Student: How does a binder cover an oily patch that has acidic side chains right beside it? That is the problem at this mostly helical site on baculoviral IAP repeat-containing protein 5-like, from Euwallacea.

The target sequence is MHSKIIAKLLEQVELVDEYLHENNRLKTYKLWPFKQHSPCSAQKMAEAGFIFVGSRQDPDSVKCFYCHKSLDGWEEGDNPWSEHLKHAPYCEFAKMQKAQASWTLAELIDFFETFEVYSMNQHINRLKKGMAKCWEMKHGKVIKEEK

The starting minibinder, 90 residues long, is MLRVSVEFSGDLSALKALIERVYEERLEAEGDPSRRLSPARQERLVQLVLQYIEKMVRSGRSVSFRYDDSSRLEVWADPDGTIRLRVSPV

A model of the two together, with the target as the first chain:
């Protein structure tokens, strides 16, 4: 693996994701069907890592900013943190099970260390997909491997 | 166990130094030197944490973190934009 390639990839990784900040996640909620006192209110959804990606046809669709898990079909009594971890047990943000304002400084550092690795891997994966797509376009099609 | 409040006037460099100290203390407590990041990656991590805290504080919120079992770190911005730090007992 070429060290110059890795260094260049790290330079292109965003330092701060906009939706890492809870307030920015909250701003995505436009037509949220649950009131402020609901366990799954827009505020509670944002605290649990979700951004609104819904529409008039799909009014409660959300996605985690970190793990990208999409969820819908919310009911008034649902707990956003519990649902997040249940459906995405691998999500390091979901594993925190508490609002970012309650994190210790050590917890914040631990999370950002994991986040940096995650962001780097996501960028590398996008590059790999782009290279495979260029190969496909140049050579017509990809030969599928049988197990 | 320290029970005395420690107040210090800080800015972003004081906050950065504190983040670096907590990183080192955490790494020493784990006792695994293979967990140490390269200097470039450590600096990147510290900058990410610093930028995150600064943005929260400059949005008008004072922010409180547990520093350890017996103390709390508070961070806020004065009206003139100066970043302040305070370590106090819980």
């Amino acid at each position: 693996m070429h060290s110059k390639i890795i260094a260049k990839l790290l330079e292109q990784v965003e330092l701060v994701d906009e939706y890492l900040h809870e307030n920015n996640r909250l701003k995505t909620y436009k037509l949220w069907p649950f009131k402020q006192h609901s366990p799954c209110s827009a505020q509670k959804m944002a605290e649990a890592g979700f951004i609104f990606v819904g529409s008039r046809q799909d009014p409660d669709s959300v996605k985690c900013f970190y793990c990208h898990k999409s969820l819908d079909g919310w009911e008034e009594g649902d707990n956003p943190w519990s649902e997040h971890l249940k459906h995405a047990p691998y999500c390091e943000f979901a594993k925190m099970q508490k609002a970012q304002a309650s994190w210790t400084l050590a917890e914040l550092i631990d999370f950002f260390e994991t986040f940096e690795v995650y962001s780097m891997n996501q960028h590398i994966n996008r590059l790999k997909k782009g290279m495979a797509k260029c190969w496909e376009m140049k050579h017509g099609k990809v030969i599928k491997e049988e197990k | 166990m320290l029970r005395v409040s420690v107040e210090f006037s800080g800015d972003l460099s004081a906050l950065k130094a504190l983040i670096e100290r907590v990183y080192e203390e955490r790494l020493e407590a784990e006792g695994d030197p293979s967990r140490r990041l390269s200097p470039a990656r450590q600096e990147r991590l510290v900058q990410l944490v610093l930028q995150y805290i600064e943005k929260m504080v400059r949005s008008g919120r004072s922010v409180s973190f547990r520093y350890d079992d017996s103390s709390r770190l508070e961070v806020w911005a004065d009206p003139d934009g100066t970043i302040r730090l305070r370590v106090s007992p819980v």

Tutor: It has to bury hydrocarbon while leaving the charges with water or a partner. Every structure and binding effect we discuss is computed, and none is measured. At the start, the binder's first two helices and second strand cover target L105, L108, I109 and F112. Alongside, binder R26 forms salt bridges with target D110 and E113, and binder R44 with target E116.

Student: Call the best design so far the parent. What happens when it takes the substitutions Y23F and L45H?

Tutor: That mutant is far less likely to bind, by the model. In the parent, Y23 on the first helix only grazes target I109, while L45 on the second rests against target F112 and E113. The mutant has no reliable placement on the target. Burying a polar histidine may be the trouble, but the tyrosine loses its hydroxyl at the same time.

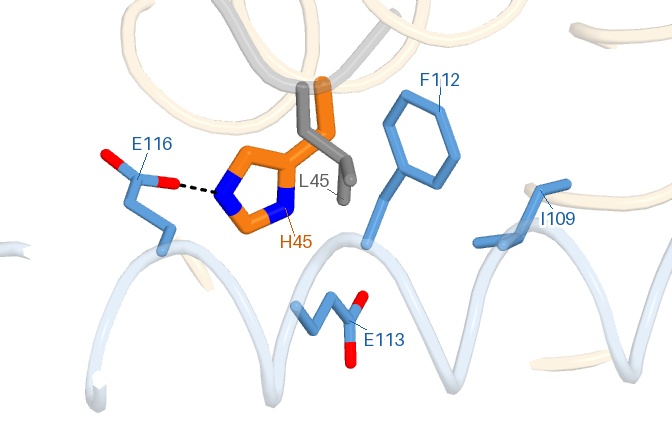
Binder L45H is shown near target I109, F112, E113 and E116, with the old side chain gray, the new one orange and target residues blue. The close-ups each come from a single predicted structure, whose polar contacts are dashed; the discussion ignores those that don't recur across predictions.

Student: What about R35K with Y52L?

Tutor: The modelled interaction gets much weaker, with no convincing bound arrangement. Binder R35, in a loop, only brushes target E113. Y52, on the second helix, nestles among target L20, H21, L108 and F112 and hydrogen bonds to Q100. Leucine has neither its reach nor its hydroxyl, so Y52L is the likelier cause, though it is not isolated.

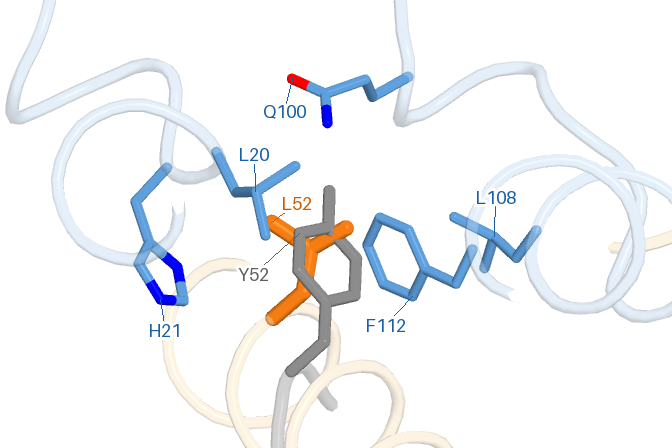
Binder Y52L is shown with target L20, H21, Q100, L108 and F112.

Student: And V22G with F65W?

Tutor: Together they are predicted to impair binding severely. V22 on the first helix touches target L105, A106 and I109, and F65 on the second strand touches target T104, L105 and L108. The mutant's contacts are too uncertain to read. Glycine removes packing and tends to loosen helices, while tryptophan may be too bulky, so either could be responsible.

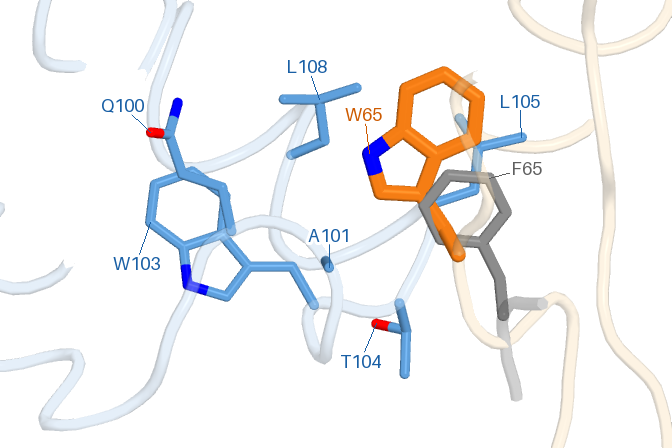
Binder F65W is shown with target residues including T104, L105 and L108.

Student: What does R26Y do alone?

Tutor: It is computed to be highly unfavorable, and the binder finds no dependable position. R26 reaches from the first helix to the carboxylates of target D110 and E113. Neutral tyrosine cannot form those salt bridges, and its rigid ring may also fit poorly.

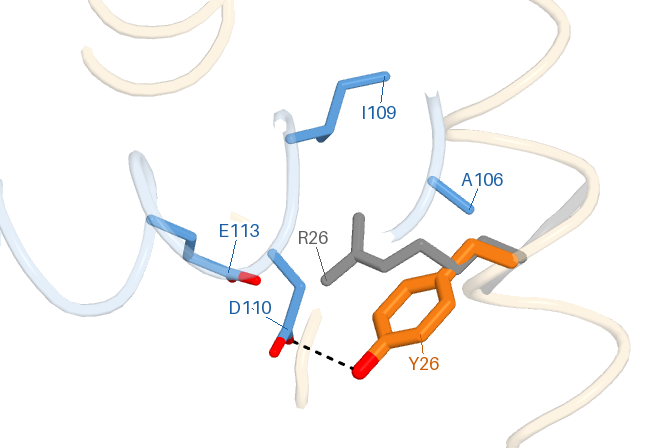
Binder R26Y is shown with target A106, I109, D110 and E113.

Student: And R26K, at the same position?

Tutor: Predicted binding is about the same, so the parent stays. Lysine keeps both salt bridges and still lies against target D110. Taken with the tyrosine result, this suggests that the position needs a flexible, positively charged side chain, which either lysine or arginine supplies.

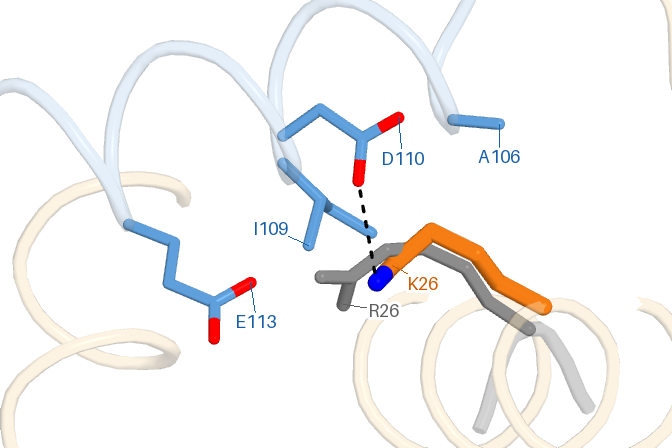
Binder R26K is shown with target A106, I109, D110 and E113.

Student: How does L37A fare?

Tutor: The modelled interaction gets weaker. This loop leucine leans on target E113, whereas alanine makes no lasting contact, and binder R44 also stops packing against target E116. Glutamate has a hydrocarbon stem beneath its charge, and covering that stem may be what leucine contributes.

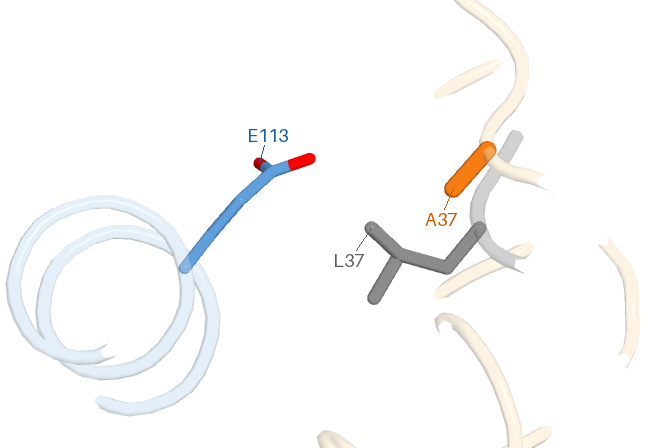
Binder L37A is shown with target E113.

Student: What about R35F with L45Y?

Tutor: By the model, this mutant is much less likely to bind, and it has no trustworthy pose. The loop's R35 has only marginal contact to lose, but L45 sits against target F112 and E113. Both mutants with a polar ring at 45 fare badly, which suggests a poor fit there, although each carries a second substitution.

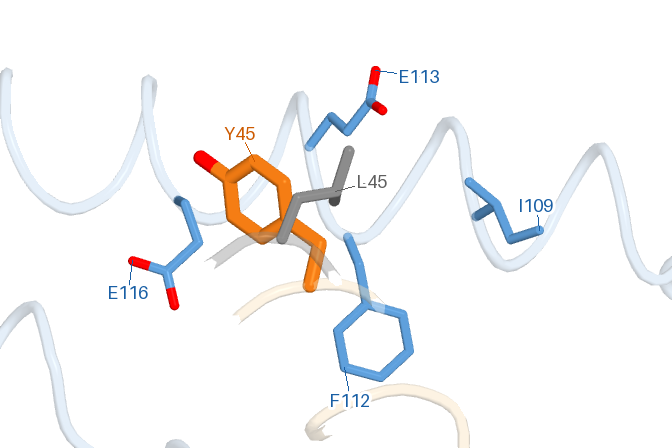
Binder L45Y is shown with target I109, F112, E113 and E116.

Student: What does R66Q do?

Tutor: It is predicted to improve binding, and this mutant becomes the parent. R66, on the second strand, touches target T104, whereas glutamine has no steady partner. Binder F65 also loses contact with target L108. These losses do not explain the gain.

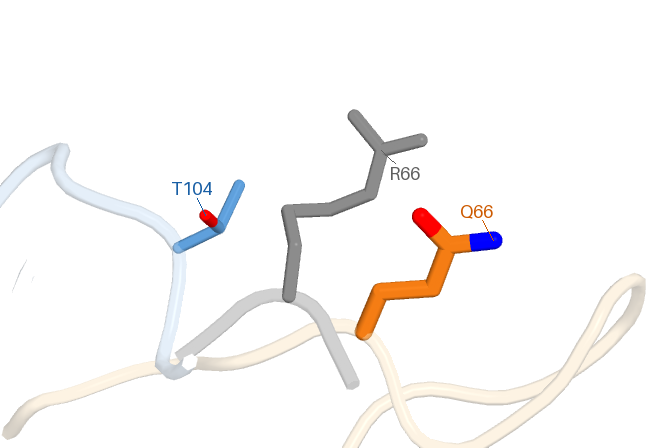
Binder R66Q is shown with target T104.

Student: How about M56E with R61H?

Tutor: The pair is computed to be favorable, and both are carried forward with Q66. M56 on the second helix has no stable contact, but glutamate meets target H21 and hydrogen bonds to it. In the loop, R61 just skims target A101, while histidine hydrogen bonds to target N23. Elsewhere, binder R41 gains a salt bridge to target E116, binder F65 and Q66 touch target L108 and T104 respectively, and binder L18 leaves target L105. Giving the site's polar edge hydrogen bond partners plausibly helps, but neither substitution can take the credit alone.

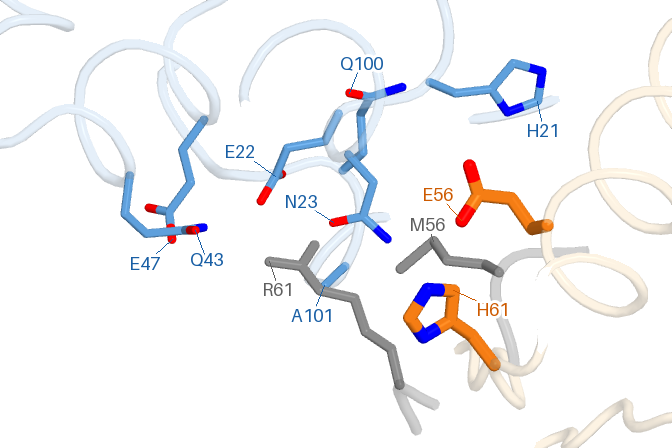
Binder M56E and R61H are shown with target residues including H21, N23 and A101.

Student: What happens with R44E and L48F?

Tutor: The modelled interaction hardly changes, and neither is kept. Both lie on the second helix. In this parent R44 touches target L10, a contact that glutamate gives up. L48 meets target E14, F112 and E116, while phenylalanine meets target L20 and F112. Binder L18 regains target L105, and binder Q66 loses target T104. The gains and losses may simply cancel.

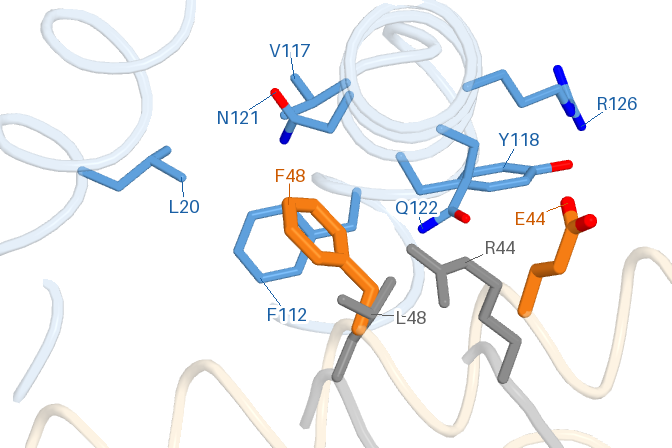
Binder R44E and L48F are shown with target residues including L20, F112 and V117.

Student: And R41K?

Tutor: It is computed to be roughly neutral, so R41 stays on the second helix. Lysine loses the salt bridge to target E116, while binder R44 comes to rest against that glutamate. Either the neighbor compensates or the bridge is worth little, as is common for charge pairs exposed to water.

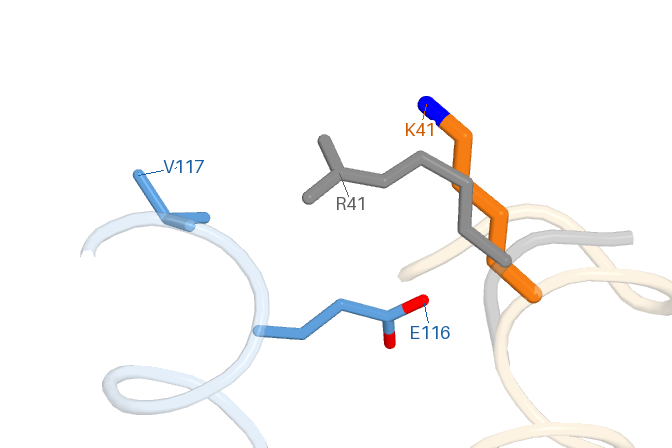
Binder R41K is shown with target E116 and V117.

Student: What about V22R with I53R?

Tutor: They are predicted to impair binding greatly, leaving no credible docked structure. V22 covers target L105, A106 and I109, and I53 on the second helix touches target L108. Both substitutions put a long, charged side chain against nonpolar surface, where shedding water is probably costly. Their separate effects are unknown.

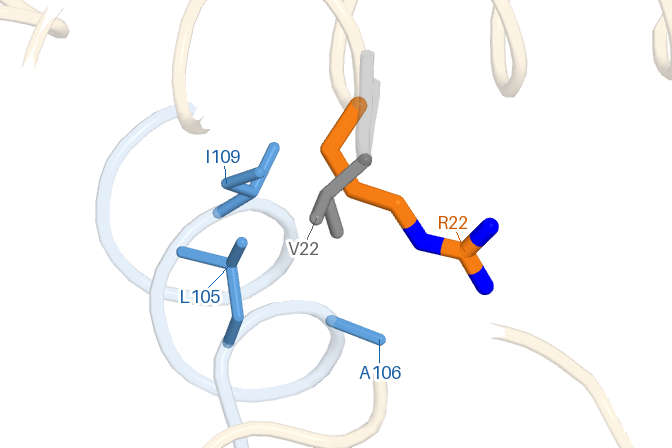
Binder V22R is shown with target L105, A106 and I109.

Student: How does L48A fare?

Tutor: By the model, it is about as likely to bind as the parent, which is retained. Alanine still touches target F112 but loses E14 and E116, and binder R41 loses its salt bridge. With phenylalanine also tolerated alongside R44E, size seems to matter little at 48.

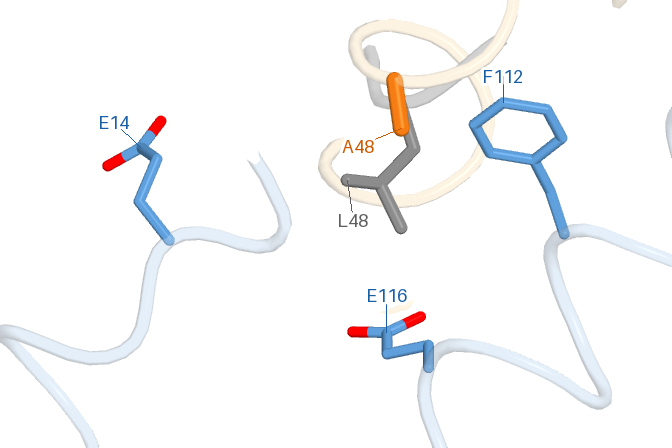
Binder L48A is shown with target E14, F112 and E116.

Student: What do E30R and L45I do?

Tutor: The modelled interaction gets stronger, and this mutant is the new parent. E30 on the first helix has no steady contact, whereas arginine forms salt bridges with target D110 and E113. Isoleucine at 45 keeps target F112 and E113 and adds E116. Binder Y23 now packs against target I109 and E113 and hydrogen bonds to the latter, while binder R26 gives up its bridge to E113 and its packing against D110. Reversing a negative charge beside two acids makes chemical sense, as does keeping 45 aliphatic, but their contributions cannot be separated.

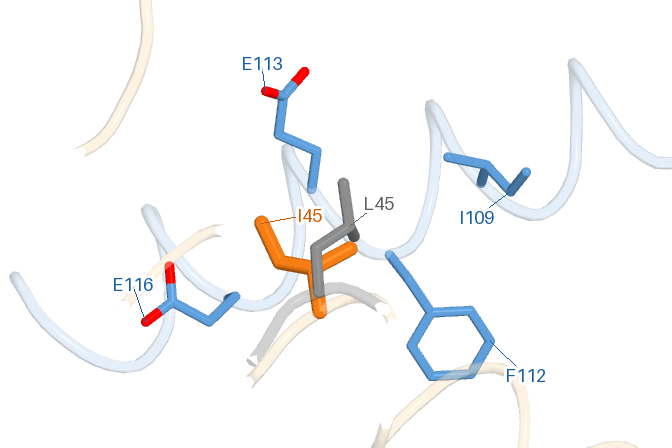
Binder L45I is shown with target I109, F112, E113 and E116.

Student: And S70Y with S71A?

Tutor: That pair is computed to be strongly unfavorable and is dropped. Position 70 is in a loop and 71 in the third strand, and neither holds a target contact before or after. Binder L18 gains target L105, and binder R41 shifts its packing from target E116 to M120. Those shifts do not account for so large a loss. An effect on the binder's own fold is possible, but only a guess.

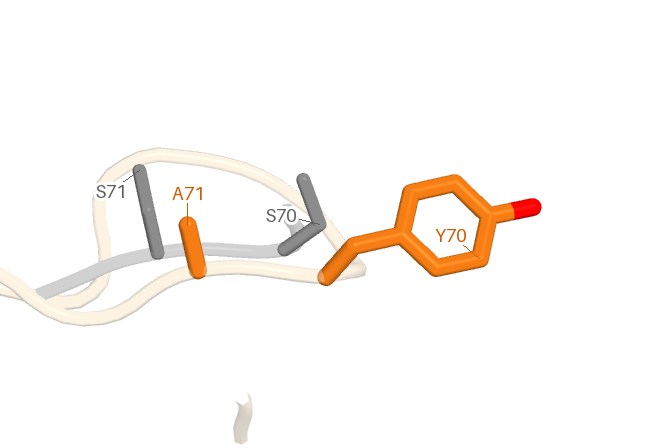
Binder S70Y and S71A are shown with no target residue close enough to draw.

Student: What about F65M?

Tutor: Predicted binding is essentially unchanged, and the parent keeps F65. Methionine covers the same target residues, T104, L105 and L108, although binder R41 loses its packing against target E116. A flexible nonpolar chain can apparently stand in for the ring.

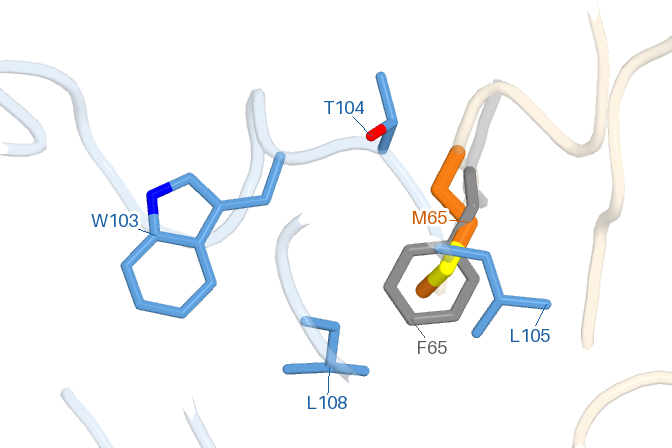
Binder F65M is shown with target W103, T104, L105 and L108.

Student: Which design is best overall?

Tutor: The one carrying E30R, L45I, M56E, R61H and R66Q. By the model it is far more likely to bind than the starting design, and its interface is predicted with confidence.

Its sequence is MLRVSVEFSGDLSALKALIERVYEERLEARGDPSRRLSPARQERIVQLVLQYIEKEVRSGHSVSFQYDDSSRLEVWADPDGTIRLRVSPV

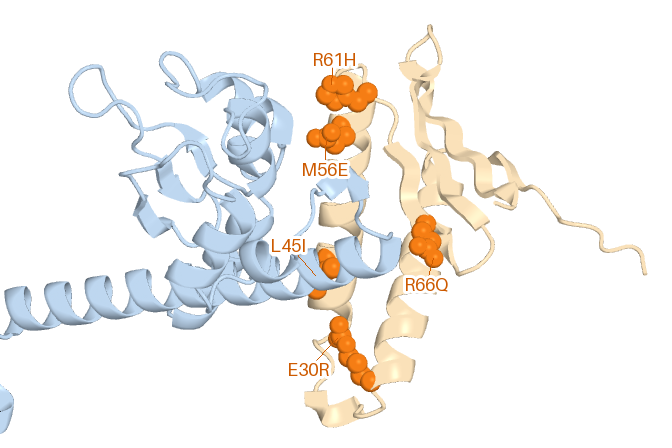
The whole final complex is shown with the target pale blue, the binder pale orange and the side chains that differ from the start as orange spheres.

Student: So what does this target want from a binder?

Tutor: The predictions favor a nonpolar center, with binder I19, V22, I45, V49, I53 and F65 covering target L105, L108, I109 and F112. Binder Y52 adds a ring and a hydrogen bond to target Q100. Leucine or isoleucine suits 45, phenylalanine or methionine suits 65, and 48 is forgiving.

Around that center, they favor positive side chains at binder 26 and 30 facing target D110 and E113, leucine at 37, and polar partners at 56 and 61 for target H21 and N23. The support for 30, 56 and 61 comes from paired substitutions. Glutamine is preferred to arginine at 66 for unclear reasons, and the salt bridge from 41 appears dispensable.

They argue against tyrosine at 26 and alanine at 37. With less certainty about the individual culprit, they also disfavor polar rings at 45, leucine at 52, tryptophan at 65, glycine at 22 and arginine in the nonpolar center. Even away from the interface, they favor leaving the serines at 70 and 71 in place.